# Editing a Minibinder Against a Bacterial DNA Alkylation Repair Protein

The target is a bacterial DNA alkylation repair protein.

Target sequence: MTAKEFIERLSSFKDEKEIDKVKKFFKGNDGVTRHFGVRFGNVFNTAKEFSTMPLEEINKLLDSEFYEVRMGAVSIMDFQAANKKISGEMKKELFDLYLKRHDRLNNWDFVDRGARNIIGEYLIDKPRAILYTLAESADPWERRTAIVSTHAFIRRNDVEDTFAIAEILVHDPDELVNKAVGSWIREAGKKAPERHHSFLDRYVKTMPATTFSYAIEKLDPEIKKQYKALRKG

Starting binder: MTKREILESLLTEEQIEFLEDLVDEHFVSMDEFFDIADDALREARELRRSSGSRSARRRARELEQDARDTLEDMFQFIVAQFPEDFE

Computed backbone of the complex, before any changes:
């Protein structure tokens, strides 16, 4: 399974009429990313077909200027990372590749597609200092990886890094980092209501509107009303 | 068109139940699901409210169809992240 075979298979689904629809997902604004017009269903099905691709070939996919090819690459990496029979060595190789090529994972959906399994699951039983390095990165997509990776910990009722990283990022200038912070505070808050309310109490007046809206979304309606009133007052 | 009506026009009942279960049990939000399409849907509603012209209705239908296609892609993105939960 080669990168060339994957690109050929993927390009067989291209449709110029679909380009504008697919472009709605890309917020990277890098001046070089191109689009085939391949809808996600075909991207992910093709990535699943190629899920045994060697890392060397996956790395070649990450060089592509095509959005759908890079999404395919991270999807293949995610399928491999999620495989229950994956070796510890392969987990580390996927982790290292994701971080090494983060310059090619320059969109919210690349991050959201891969971070939980490739980064978060790898760090379950390891030092997590790298997430705090990512949270301070100049690259907003790396900052997004920091918070999205904590999903793996929340699934195990471990919310500490979610709230700690959210505090670093709560006033982030990037809108898509703001959305991620709100989402993951919301989800960690389901596991730890007191920590959730403590975070909201501290930042209710200063957090970005998008972060606030997402962070309170699943709260009881009366509690949402109270936080909206506190924010105004 | 309500968000529920959009879901019914796009997804099978089984797919809607999957999405709703993820909202209730997992790390998905209905507001996040619709976020990618909000601008197009808002524009379509404004066109239908502010103009009765044939061209405005045609443009509104185009925006609504584009929104549905985008939401279908968003659904596939969610399915890819939770494959064991969709079966």
């Amino acid at each position: 399974m080669t990168a060339k075979e994957f690109i050929e298979r993927l390009s067989s689904f291209k449709d110029e009429k679909e380009i504008d629809k697919v472009k709605k997902f890309f917020k990277g604004n890098d001046g070089v990313t191109r689009h085939f017009g391949v809808r996600f269903g075909n991207v992910f099905n093709t990535a699943k077909e190629f899920s045994t691709m060697p890392l060397e070939e996956i790395n070649k996919l990450l060089d592509s200027e095509f959005y759908e090819v890079r999404m395919g690459a991270v999807s293949i990496m995610d399928f491999q990372a999620a495989n229950k029979k994956i070796s510890g060595e392969m987990k580390k190789e996927l982790f290292d590749l994701y971080l090494k090529r983060h310059d090619r994972l320059n969109n919210w959906d690349f991050v959201d597609r891969g971070a939980r399994n490739i980064i978060g699951e790898y760090l379950i039983d390891k030092p997590r200092a790298i997430l705090y390095t990512l949270a301070e990165s100049a690259d907003p997509w790396e900052r997004r990886t920091a918070i999205v990776s904590t999903h793996a910990f929340i699934r195990r009722n471990d919310v500490e890094d979610t709230f700690a990283i959210a505090e670093i990022l709560v006033h982030d200038p990037d809108e898509l980092v703001n959305k991620a912070v709100g989402s993951w505070i919301r989800e960690a808050g389901k596991k730890a209501p007191e920590r959730h309310h403590s975070f909201l109490d501290r930042y209710v007046k200063t957090m970005p509107a998008t972060t606030f809206s997402y962070a309170i979304e699943k709260l009881d309606p009366e509690i949402k009303k109270q936080y909206k009133a506190l924010r105004k007052g | 068109m309500t968000k529920r009506e959009i879901l019914e026009s796009l997804l099978t009942e089984e797919q809607i139940e999957f999405l709703e279960d993820l909202v209730d049990e997992h790390f998905v939000s209905m507001d996040e699901f619709f976020d990618i399409a909000d601008d197009a849907l808002r524009e379509a509603r404004e066109l239908r409210r502010s103009s009765g012209s044939r061209s405005a209705r045609r443009r509104a239908r185009e925006l609504e169809q584009d929104a549905r296609d985008t939401l279908e892609d968003m659904f596939q993105f969610i399915v890819a992240q939770f494959p064991e939960d969709f079966e």

All structures and outcomes here come from computation, not from experiment.

## Step 1

Binder I36 rests on target F25, while binder D69 pairs with target K21 and makes a backbone hydrogen bond to R39. How do I36→L and D69→E affect affinity?

Prediction: No discernible effect, so the starting design remains the parent, the best so far. Both new residues keep those contacts, which may explain the tie, though E69 also nears the like-charged target E18.

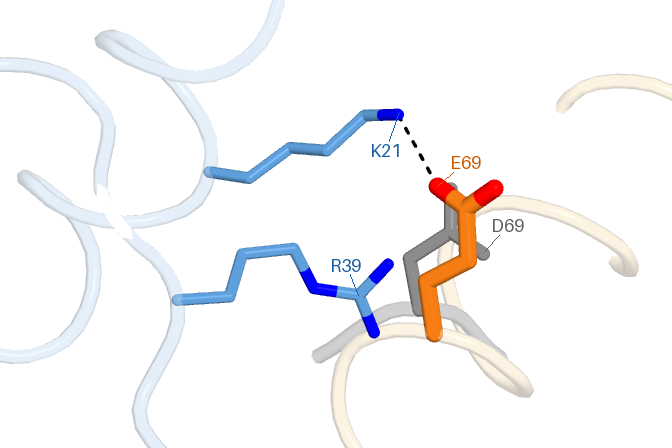
D69→E beside target K21 and R39, with the old side chain gray, the new one orange and target residues blue. Dashes in these pictures mark polar contacts in a single prediction; some don't hold up in repeat predictions, and the text doesn't count them.

## Step 2

In helix 4, binder Q76 lies against target F40 and G41. Is Q76→N an upgrade?

Prediction: No, more of a sidegrade, and it is set aside. The shorter amide reaches only G41, suggesting that its contact with F40 is dispensable.

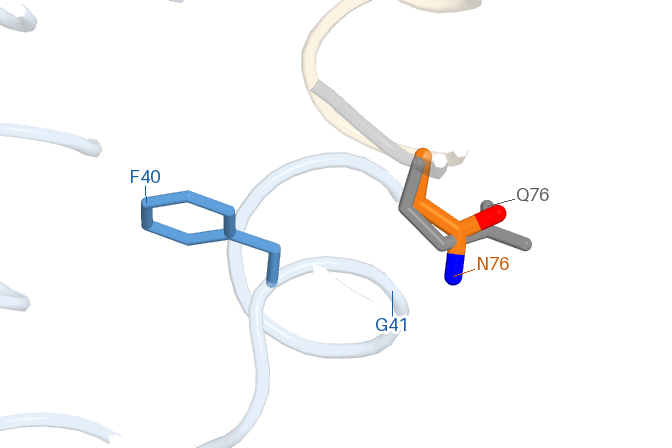
Q76→N with target F40 and G41.

## Step 3

In helix 3, binder E32 hydrogen-bonds to target S183, forms a salt bridge with R186 and leans on Y214. What does E32→D do to binding?

Prediction: Neutral, and the parent stays. D32 keeps the salt bridge and hydrogen-bonds to Y214 instead of S183, apparently an even trade.

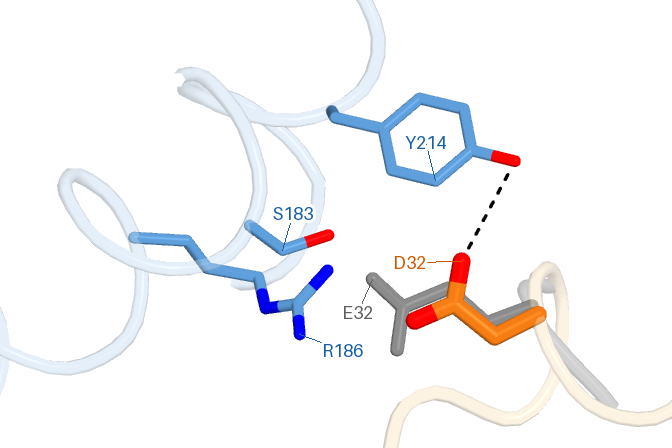
E32→D with target S183, R186 and Y214.

## Step 4

Binder E72, in helix 4, forms a salt bridge with target R39. After E72→N, is binding increased, decreased or unchanged?

Prediction: Essentially unchanged, so E72 stays. The uncharged N72 only grazes R39. The bridge may matter little because binder D73 also pairs with that arginine.

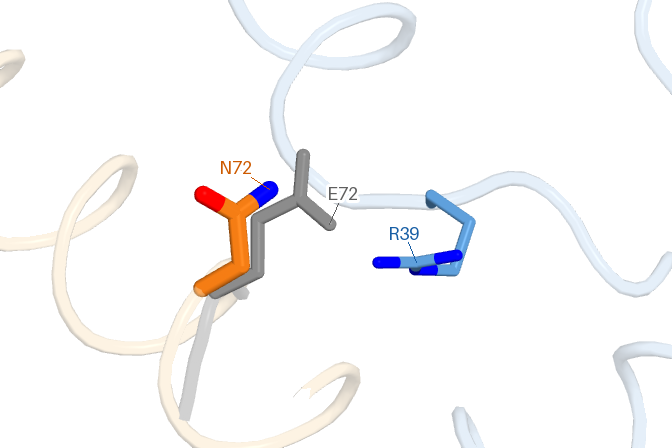
E72→N with target R39.

## Step 5

Binder D35 in helix 3 pairs with target K179, while binder D66 in helix 4 skims target K21 and K24. Suppose we introduce D35→E and D66→A: what happens to binding?

Prediction: Probably little change, and neither is kept. E35 holds K179 and hydrogen-bonds to target Y214, while A66 has no lasting contact. Preserving the charge pair may be enough.

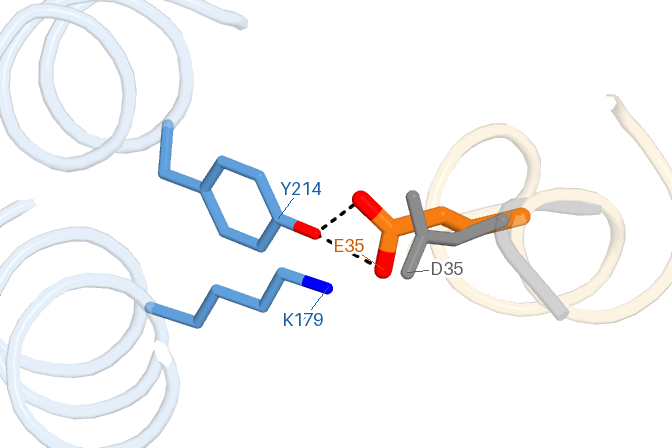
D35→E with target K179 and Y214.

## Step 6

Binder A37, in helix 3, has no consistent contact with the target. How does A37→V affect affinity?

Prediction: Affinity increases, and this becomes the parent. V37 makes no stable contact either, but the nearby loop rearranges. Binder H26 and F27 gain backbone hydrogen bonds to target H151, while binder V23 and V28 lose theirs to target K218. The bulkier valine may alter the binder's internal packing and so its fit.

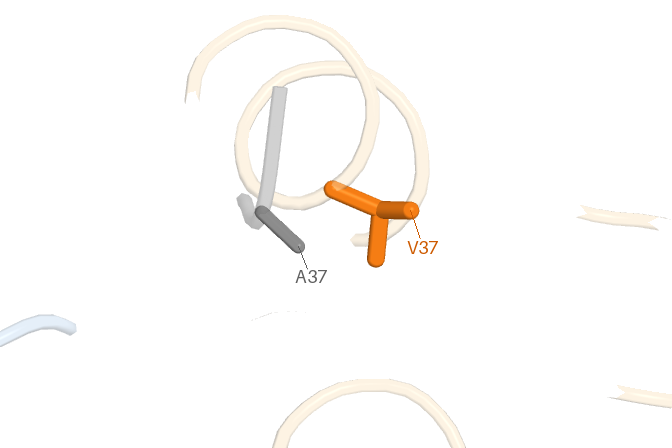
A37→V, with no target residue close enough to draw.

## Step 7

Binder I36, in helix 3, now touches target K24 as well as F25. Is I36→M an upgrade?

Prediction: No, a sidegrade, so I36 stays. Methionine touches both residues too, so a flexible hydrophobic chain seems able to do the same job.

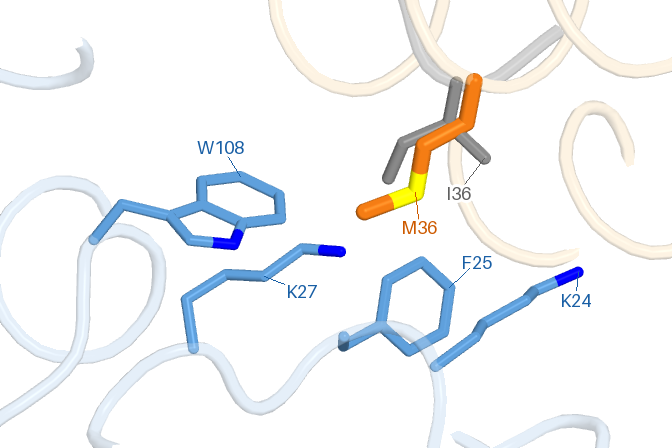
I36→M with target K24, F25, K27 and W108.

## Step 8

Binder D24 in helix 2 brushes target K190, and binder loop residue E84 pairs with target K84. How do D24→E and E84→R affect binding?

Prediction: Negatively, and both are dropped. E24 gains a backbone hydrogen bond to K190 and a salt bridge with target K218, but R84 puts positive charge beside target K84. Repulsion is a plausible cause, though binder F27 also loses contacts and neither edit is tested alone.

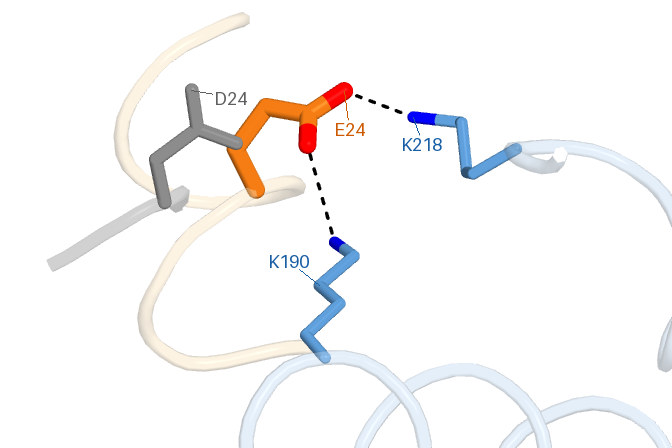
D24→E with target K190 and K218.

## Step 9

Binder E72 pairs with target R39, and binder Q81, ending helix 4, lightly touches target D112, R113 and R116. With E72→Q and Q81→P, is binding increased, decreased or unchanged?

Prediction: Greatly decreased, and the parent stands. The binder can no longer be placed reliably, leaving no contacts to interpret. Proline lacks a backbone amide hydrogen and may distort the helix end. Since step 4 tolerates an uncharged residue 72, proline is the likelier cause, though unproven.

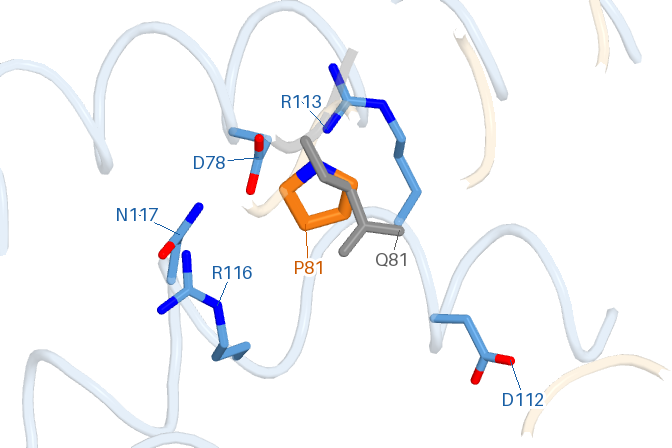
Q81→P with target D78, D112, R113, R116 and N117.

## Step 10

Binder I36 still sits against target K24 and F25. Suppose we introduce I36→L alone: what happens to binding?

Prediction: It probably weakens, so I36 stays. Leucine keeps F25 but loses K24, which methionine retains in step 7. That loss could also explain the contrast with step 1, where the parent has no such K24 contact to give up.

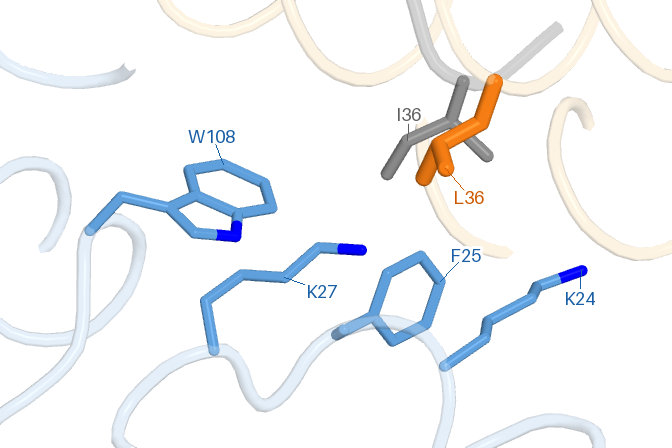
I36→L with target K24, F25, K27 and W108.

## Step 11

In this parent, binder E32 nestles against target W108, R144 and K179, forming a salt bridge with R144. How does E32→D affect affinity here?

Prediction: Affinity decreases, and E32 stays. D32 keeps W108 and the bridge, but loses K179 and sits near the negative target D112. The shortening tolerated in step 3 probably costs more among these different neighbors.

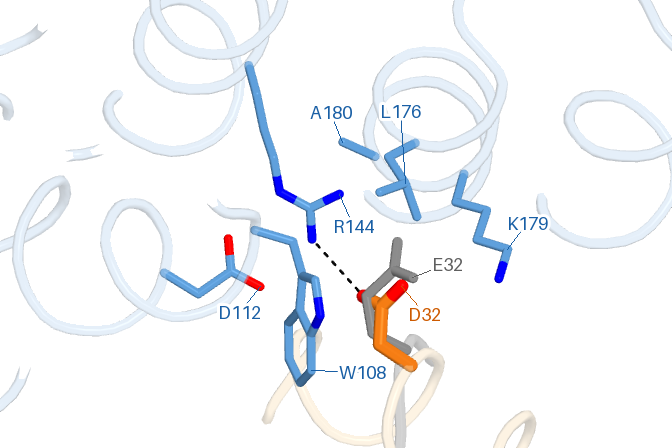
E32→D with target W108, D112, R144, L176, K179 and A180.

## Step 12

Binder loop residue F27 contacts target I154, R155, E187, K190 and K191, with a backbone hydrogen bond to H151. Binder Q76 touches target F40 and G41. Are F27→D and Q76→N an upgrade?

Prediction: Yes, an upgrade, and both enter the parent. D27 keeps the backbone bond and forms salt bridges with K190 and K191, which plausibly outweigh repulsion from E187. N76 touches only G41. Its neutral showing in step 2 points toward D27 as the cause, although that comparison uses an earlier parent.

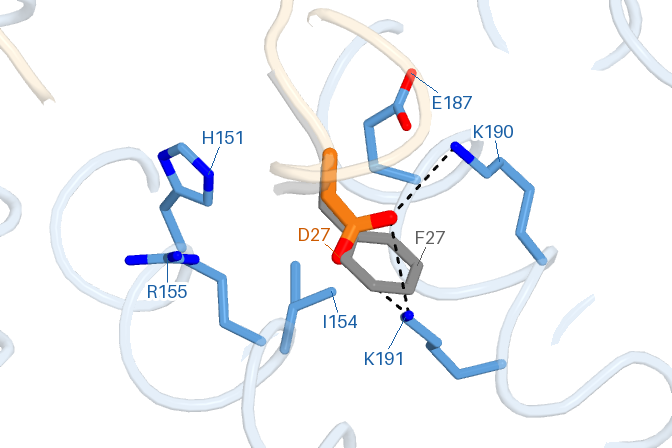
F27→D with target H151, I154, R155, E187, K190 and K191.

## Step 13

Binder L11 sits in a loop without persistent target contact. What is the effect of L11→N on binding?

Prediction: Positive, giving a new parent. N11 also stays off the target, so its own contacts offer no explanation. The effect may be indirect: binder D24 gains salt bridges with target K190 and K218, while binder K3 leaves both a repulsion with target R186 and a bridge with E217.

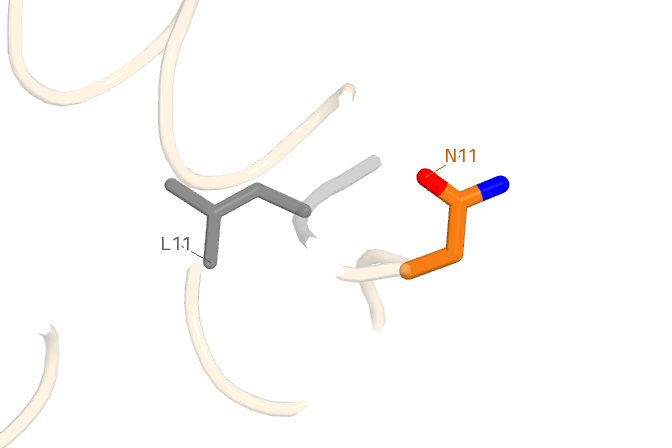
L11→N, with no target residue near enough to show.

## Step 14

In helix 3, binder D31 hydrogen-bonds to target S183, pairs with R186, touches Y214 and lies near E217. Binder F33 presses against target F25, F40 and W108. With D31→E and F33→T, is binding increased, decreased or unchanged?

Prediction: Decreased, and both are discarded. E31 loses the S183 bond, and T33 no longer reaches F40. A small polar residue probably fills this aromatic patch poorly, but either edit could be responsible.

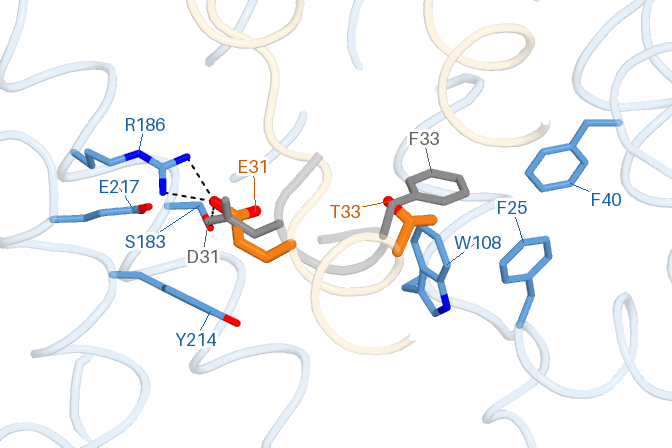
D31→E and F33→T with target F25, F40, W108, S183, R186, Y214 and E217.

## Step 15

Binder D31 still lies by target S183, R186 and E217, while binder E84 now scarcely meets target K84. Suppose we introduce D31→N and E84→K: what happens to binding?

Prediction: Probably little change, so the parent stays. N31 hydrogen-bonds to R186 and E217, perhaps offsetting its lost salt bridge and S183 bond by relieving repulsion. Binder K84 sits near target K84, so like charge here may not fully explain step 8.

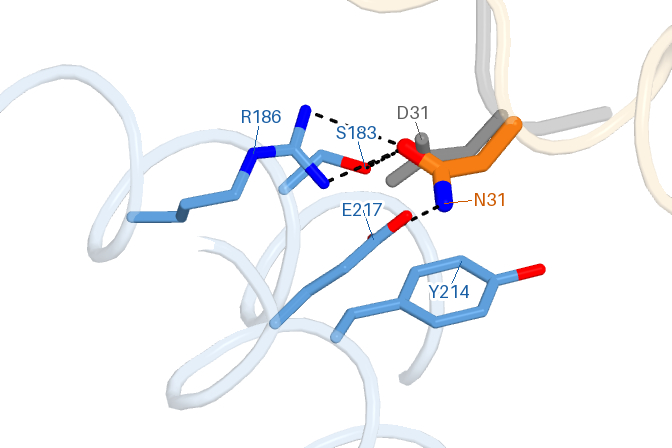
D31→N with target S183, R186, Y214 and E217.

## Step 16

In helix 4, binder D73 lies against target F25 and F40 and pairs with R39. How does D73→E affect affinity?

Prediction: No discernible effect, and D73 stays. E73 keeps those contacts, leans on R39 and hydrogen-bonds to the F40 backbone. Losses elsewhere, including binder D66's bridge to target K24, may cancel the gains.

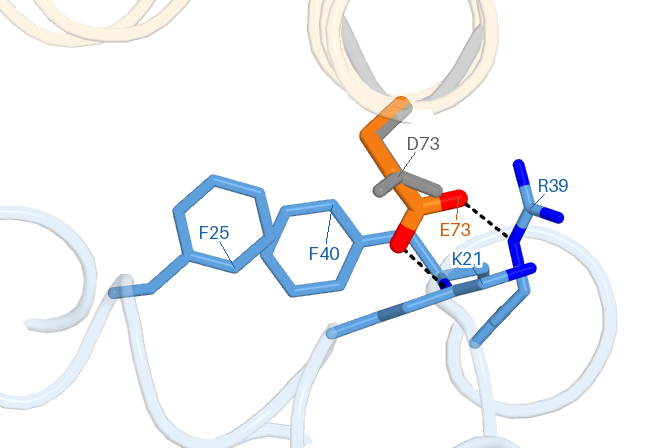
D73→E with target K21, F25, R39 and F40.

## What the target asks of a binder

The best design comes from step 13. It carries L11→N, F27→D, A37→V and Q76→N, and is predicted to bind far better than the start.

Final binder: MTKREILESLNTEEQIEFLEDLVDEHDVSMDEFFDIVDDALREARELRRSSGSRSARRRARELEQDARDTLEDMFNFIVAQFPEDFE

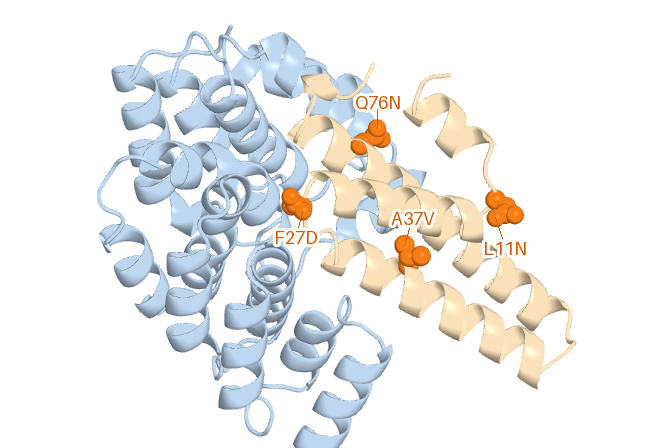
The final complex, target pale blue and binder pale orange, with side chains that differ from the start as orange spheres.

The predictions favor acidic side chains facing the target's lysines and arginines. Binder D24 and D27 serve the target's K190, K191 and K218 patch. Binder D31, E32 and D35 meet target R186, R144 and K179, while binder D66, D69 and D73 meet target K24, K21 and R39. Not every charge seems necessary, since binder position 72 tolerates asparagine.

Hydrophobic side chains carry much of the remaining modelled interface. Binder F33, I36 and the untested F77 together cover target F25, F40, F44 and W108. Away from the interface, the predictions favor binder V37 and N11.

With V37 present, they prefer glutamate to aspartate at binder position 32, and isoleucine or methionine to leucine at 36, so an edit tolerated in one parent deserves retesting in the next. They disfavor D24→E with E84→R, D31→E with F33→T, and above all E72→Q with Q81→P, the pair that puts proline at the end of helix 4.